User: An exposed patch that mixes aromatic rings with glutamines poses a chemical problem: a binder has to cover the greasy parts without stranding polar groups that need hydrogen bonds. How does a nanobody handle such a site on NrdH-redoxin from the Parcubacteria group?

The target is: MEQNKIEQKHKVIVYTTPTCPYCVTLKAFLDEHQIPYEHKDASDPQVQQEMFVKCQCFSVPVIDIDGKIIVGFNRQEICTALDIKE

The starting nanobody is: QVQLVESGGGLVQPGGSLRLSCAASGFTFSKTFMSWVRQAPGEGFEWVSSISTDGSTADGDSAKGRFTTSRDDAKNTLYLQMSNLQPEDTGVYYCATMNFGAHGPEFDSWGQGTQVTVSS

Backbone model:
């Protein structure tokens, strides 16, 4: 008997640049766990202003999970925010 | 072509004040995050402060409470008002365009710098 999964609905926004290695790692992690996300390019000035308001930082990647801002690829914090067991 | 020209440096006694200016051209200044960065003799670069497109600032530990960063988008000019200067503030001060990076701010284009010397 297959159990129907309850779809986890998170609003996920990922801020990256094209050349950032940790940004590639973050996207690969989210894809592996089948987490849908909106991507925003942190080289865009309007995106930079949005990021500065949210995190008071100048770093990529940044991930916004339901309003919780995580700077960098912090696997443990991201898993906790997404309810992912390691 | 991006061009950044710093000015206003000089010799000042401890406790003194200086106002640095950075004239910008070759890019849309009003849509660009800007930074002040400094380098003491024989040392690496130290982030001093950054300013967003709406004029909100973020300051490094060295600048907090003593330095004020501002911008005048009509004149394409970035400013650093420094007060209560101490000998450890001696160095070359650079204006830079700033992007977000994997390890914090990355500085894309730089000026030639202006020397600040604090000596009794």

Advisor: All the structures and binding outcomes here come from computation, and none from experiment. Residues are numbered sequentially along each chain, not by an antibody scheme.

At the start, the binder's Phe33, Trp47, Ser50, Ala58, Met98, Phe100 and Pro105 gather around Phe58 on a target loop. Binder Phe33, Ser52 and Ala58 meet Phe52 on a target helix, while binder Thr53 and Asp54 hydrogen-bond to target Gln49. This nanobody is the first working design, and each new design is built on and compared with the working design of the moment.

User: What does Pro105→Asp in CDR3 do?

Advisor: Predicted binding is essentially unchanged. The proline lies against target Phe58, whereas the aspartate finds no lasting partner and the nanobody sits differently. The contacts don't explain the tie, and the swap is not kept.

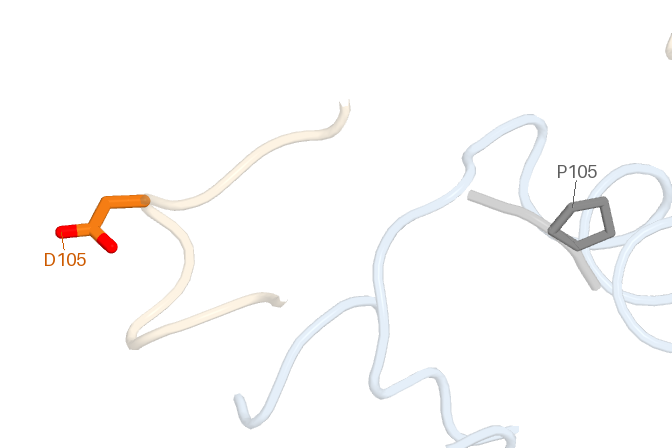
Pro105→Asp, with the old binder laid onto the new pose, the old side chain gray and the new one orange; target residues, blue in close-ups, are too distant to appear here. Here and below, any dashes link polar atoms that lie close in one sampled model; the description keeps to bonds found in a majority of the models.

User: And Phe33→Glu + Ser52→Glu, in CDR1 and CDR2?

Advisor: This is a far poorer predicted binder. Binder Phe33 touches target Gln48, Gln49, Phe52 and Phe58, and binder Ser52 touches Phe52. With the glutamates, no reliable binding arrangement emerges. Burying two charges against aromatic rings is probably costly, though neither swap can be blamed alone.

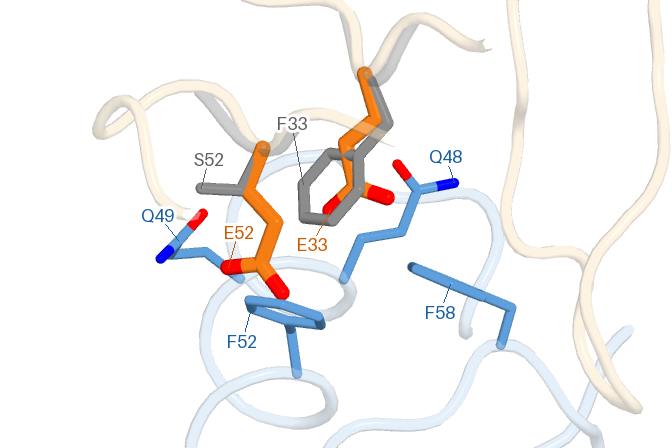
Phe33→Glu + Ser52→Glu, laid onto the earlier pose, with target Gln48, Gln49, Phe52 and Phe58.

User: What about Ser52→Arg by itself?

Advisor: Predicted binding is greatly reduced. The small serine fits against target Phe52, but with arginine the nanobody cannot be placed with confidence. A long, charged side chain may simply have no room there.

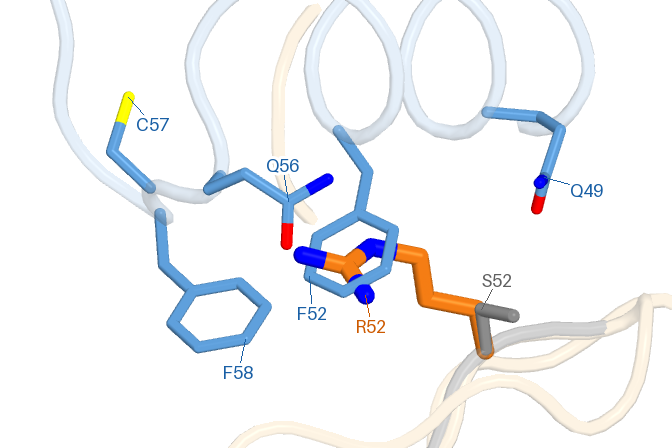
Ser52→Arg, laid onto the earlier pose, with target Gln49, Phe52, Gln56, Cys57 and Phe58.

User: How does Lys31→Trp in CDR1 fare?

Advisor: It makes a much poorer predicted binder. The lysine only grazes target Pro45, yet tryptophan leaves the complex uncertain. So slight a contact doesn't explain so large a loss.

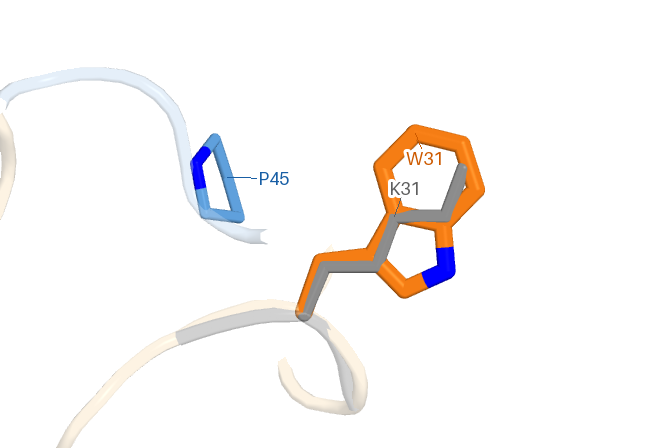
Lys31→Trp, laid onto the earlier pose, with target Pro45.

User: And Asp54→Tyr in CDR2?

Advisor: Predicted binding is reduced. The aspartate rests against target Gln49 and hydrogen-bonds to it, while the tyrosine design has no dependable pose. A short polar group plausibly suits that amide better than a bulky ring. The starting nanobody remains the working design.

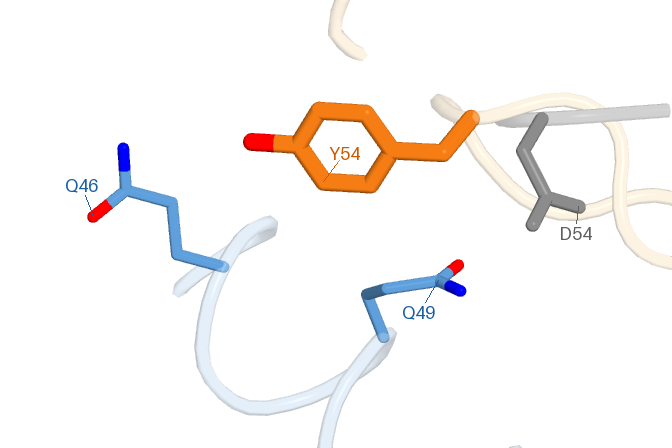
Asp54→Tyr, with target Gln46 and Gln49.

User: What comes of Thr57→Ala + Ala58→Lys, also in CDR2?

Advisor: The pair gives a better predicted binder. Binder Thr57 only brushes target Phe52, and Ala57 has no steady contact. Binder Lys58 keeps the alanine's contacts with target Phe52 and Phe58 and adds a hydrogen bond to the backbone of target Gln56.

Lysine can lay its hydrocarbon stem along rings while its amine reaches a carbonyl. That may explain the gain, but the two swaps are not tested apart. Both enter the working design.

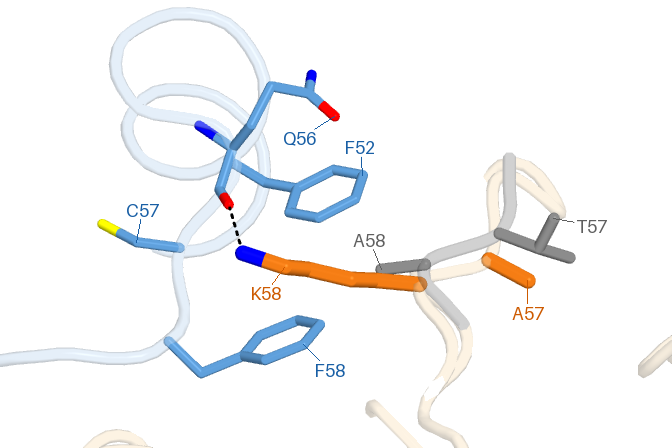
Thr57→Ala + Ala58→Lys, with target Phe52, Gln56, Cys57 and Phe58.

User: What about the neighbouring Ser56→Leu?

Advisor: Predicted binding is improved. The serine hardly reaches target Phe52, while leucine settles against it, probably covering more of the ring with nonpolar surface. Leu56 is carried forward.

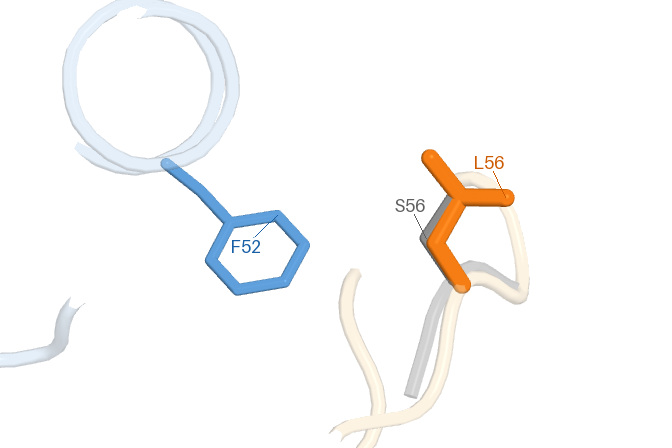
Ser56→Leu, with target Phe52.

User: And Gly101→Arg + Gly104→Tyr in CDR3?

Advisor: Predicted binding is sharply reduced. Binder Gly101 forms backbone-to-backbone hydrogen bonds with target Phe58 and Val60, and the backbone of binder Gly104 bonds to target Ser59. The new design has no trustworthy placement. Glycine allows close approach and unusual backbone angles, which either large side chain might prevent.

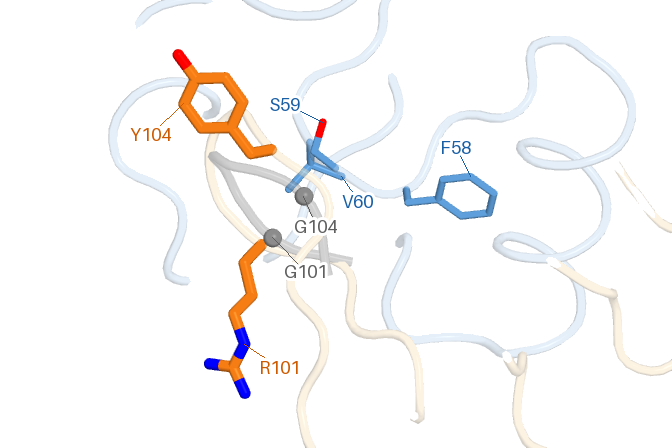
Gly101→Arg + Gly104→Tyr, with target Phe58, Ser59 and Val60.

User: What does Gly104→Ser do alone?

Advisor: It is a far poorer predicted binder. The glycine's backbone bond to target Ser59 gives way to an uncertain complex. Since serine is small, the loop may depend on a shape or a tight fit that only glycine readily allows.

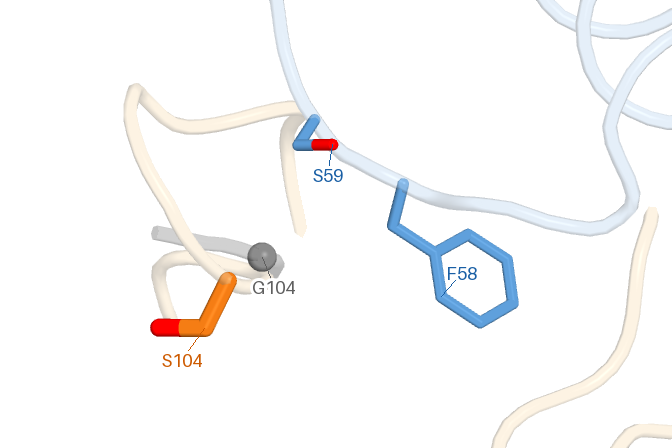
Gly104→Ser, with target Phe58 and Ser59.

User: How about Ser52→Ile in CDR2?

Advisor: Predicted binding is greatly reduced. The serine contacts target Phe52, but isoleucine meets target Gln48 and Phe58 instead. Binder Leu56 gains target Gln49 and binder Phe100 gains target Val60. Meanwhile binder Phe33 loses target Gln49 and Phe52, and binder Lys31 loses target Pro45.

The branched side chain seems to disturb the fit against the helix. Together with the arginine result, this suggests that size matters here even without a charge.

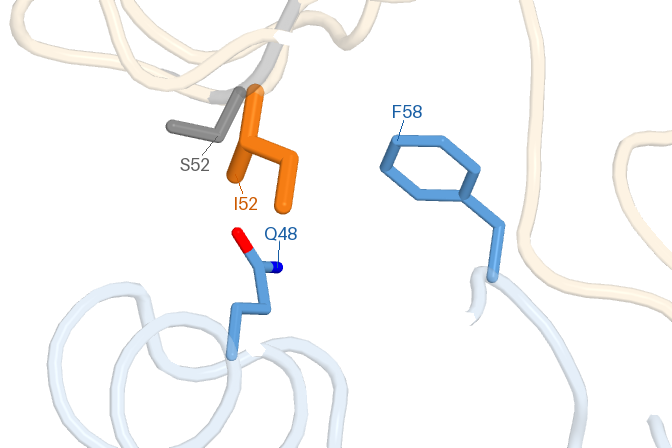
Ser52→Ile, with the old binder laid onto the new pose, beside target Gln48 and Phe58.

User: And Phe100→Asn in CDR3?

Advisor: The result is a much poorer predicted binder. The binder's ring spans target Gln48, Met51, Phe58 and Ser59, bridging helix and loop. Asparagine yields no convincing pose, presumably because a small amide cannot replace that broad nonpolar surface.

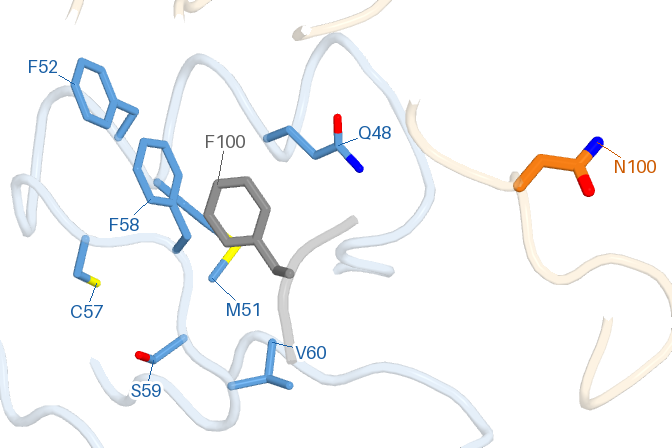
Phe100→Asn, laid onto the earlier pose, with target residues including Gln48, Met51, Phe58 and Ser59.

User: What happens with Ser50→Asp in CDR2?

Advisor: Predicted binding is strongly reduced. The serine sits against target Phe58, and with aspartate the binding arrangement is unresolved. A carboxylate there would likely give up water and get little back from the ring.

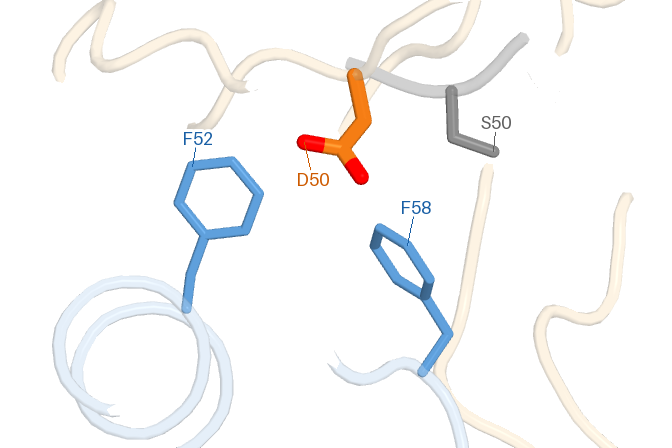
Ser50→Asp, with target Phe52 and Phe58.

User: What about Pro105→Phe in CDR3?

Advisor: That design is a far poorer predicted binder. Proline touches target Phe58, while phenylalanine leaves the nanobody without a reliable position. Aspartate at this position is roughly neutral in the starting nanobody, so the ring's bulk is a likelier cause than the loss of proline itself.

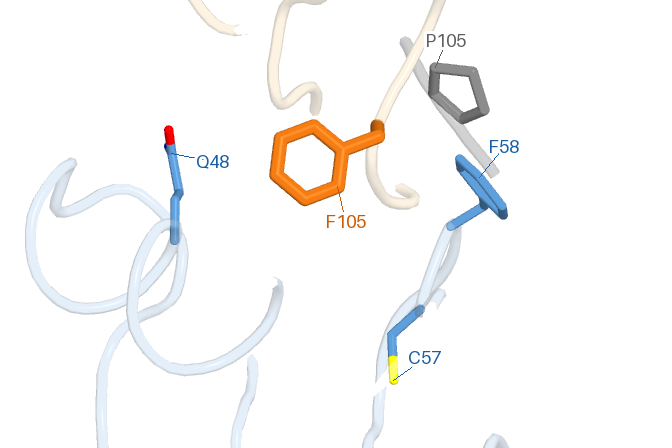
Pro105→Phe, with target Gln48, Cys57 and Phe58.

User: And Lys31→Thr + Lys58→Tyr, in CDR1 and CDR2?

Advisor: Predicted binding is reduced by a wide margin. In the working design, binder Lys31 rests on target Pro45, and binder Lys58 lies against target Phe52 and Phe58 while bonding to the Gln56 backbone. The new pair gives no dependable complex. Losing lysine's flexible reach at position 58 may matter, but either swap could be responsible.

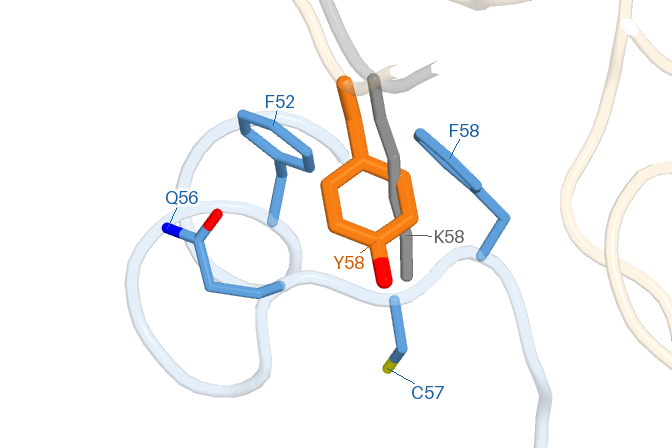
Lys58→Tyr, with target Phe52, Gln56, Cys57 and Phe58.

User: How does Phe33→Trp in CDR1 do?

Advisor: It is a much poorer predicted binder. The phenylalanine nests among target Gln48, Gln49, Phe52 and Phe58, whereas the tryptophan design cannot be placed with any certainty. Being aromatic is apparently not enough, and the larger ring may overfill the space.

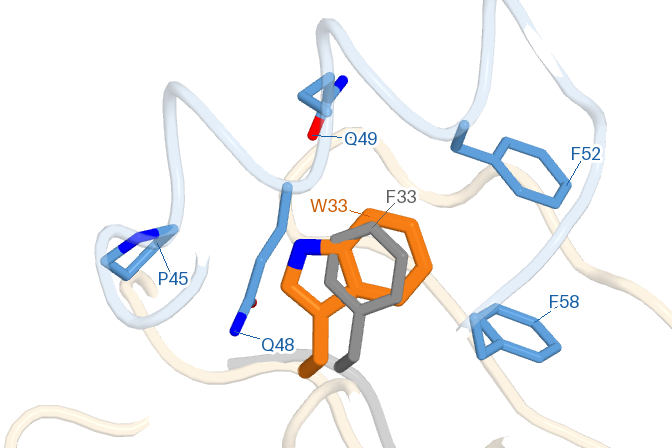
Phe33→Trp, with target Pro45, Gln48, Gln49, Phe52 and Phe58.

User: What about Asp54→Thr + Met98→Val, in CDR2 and CDR3?

Advisor: Predicted binding is reduced. Threonine preserves the contact and hydrogen bond with target Gln49, and valine, like methionine, touches target Phe58. Elsewhere, binder Phe100 gains target Cys57, but binder Trp47 and Lys58 lose target Phe58, and binder Gly104 loses its bond to target Ser59. The enclosure around Phe58 appears to loosen, through one swap or both.

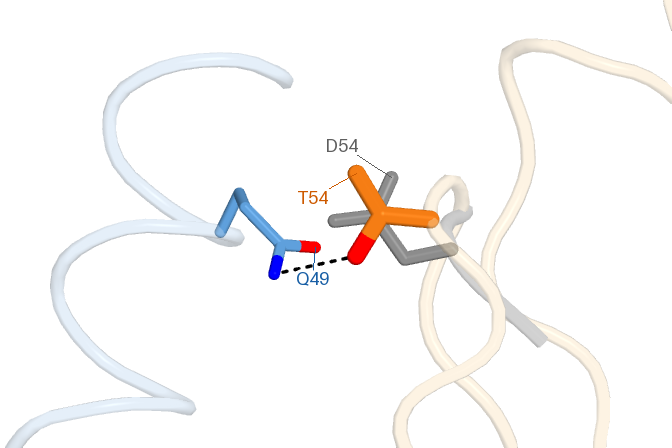
Asp54→Thr, with target Gln49.

User: And Thr53→Leu in CDR2?

Advisor: This one is a better predicted binder. Threonine hydrogen-bonds to target Gln49. Leucine bonds to it through the binder's backbone and lays its side chain against target Pro45 and Gln49. Binder Asp54 stops packing against Gln49 but keeps its hydrogen bond. The likely benefit is added nonpolar contact while the glutamine still has polar partners. Leu53 joins the working design.

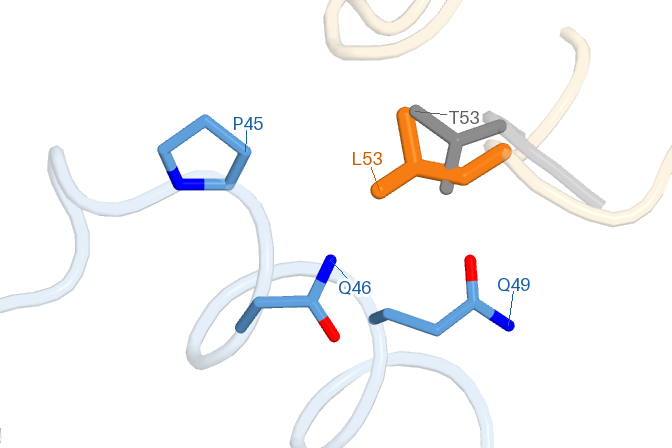
Thr53→Leu, with target Pro45, Gln46 and Gln49.

User: What does Leu56→Lys + Gly104→Leu do, in CDR2 and CDR3?

Advisor: Predicted binding is greatly reduced. In the current working design, binder Leu56 only skims target Phe52, and binder Gly104 lightly touches target Phe58 and Ser59. After the swaps the nanobody sits differently, with Lys56 just reaching target Pro45 and Leu104 lacking a stable partner. The loss fits a need for glycine at position 104, though the lysine may contribute.

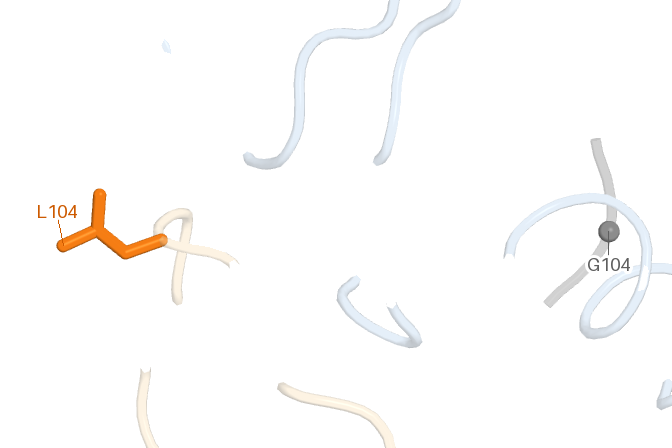
Gly104→Leu, with the old binder laid onto the new pose and no target residue near enough to draw.

User: Which design comes out best, and what does this target want?

Advisor: The best carries Thr53→Leu + Ser56→Leu + Thr57→Ala + Ala58→Lys, all in CDR2. It is a far better predicted binder than the start, and its interface is modelled with confidence.

Its sequence is: QVQLVESGGGLVQPGGSLRLSCAASGFTFSKTFMSWVRQAPGEGFEWVSSISLDGLAKDGDSAKGRFTTSRDDAKNTLYLQMSNLQPEDTGVYYCATMNFGAHGPEFDSWGQGTQVTVSS

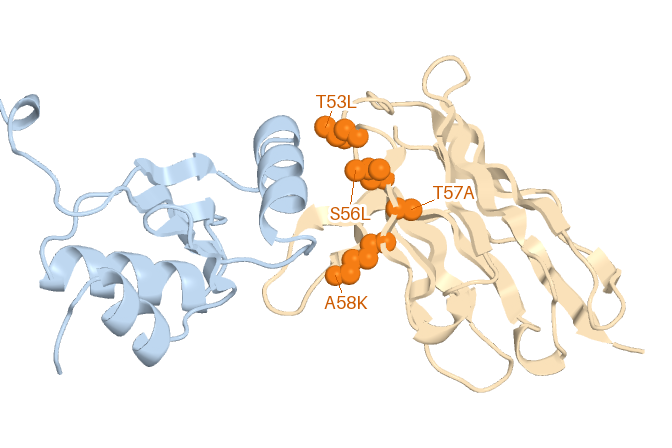
The whole final complex, with the target pale blue, the binder pale orange and side chains that differ from the start as orange spheres.

The predictions favor a close-fitting, largely nonpolar cover over target Phe52 and Phe58, with hydrogen bonds around it. On the binder, that means phenylalanine at 33 and 100, small uncharged serines at 50 and 52, and Trp47, Met98 and Pro105 lining the space around target Phe58. They also favor keeping Gly104, probably for loop shape, and Gly101, whose backbone pairs with the target loop, although it is never changed alone.

The predicted gains lie along CDR2: leucine at 53 against target Pro45 and Gln49, leucine at 56 near target Phe52, though that contact ends up faint, and lysine at 58, alongside Ala57, reaching the target's Gln56 backbone. A short polar residue at binder position 54, such as the aspartate, suits target Gln49.

The predictions disfavor extra bulk at binder positions 31, 33, 52, 54, 104 and 105, a small polar residue at 100, and charges pressed against the target's rings at 50 or 52.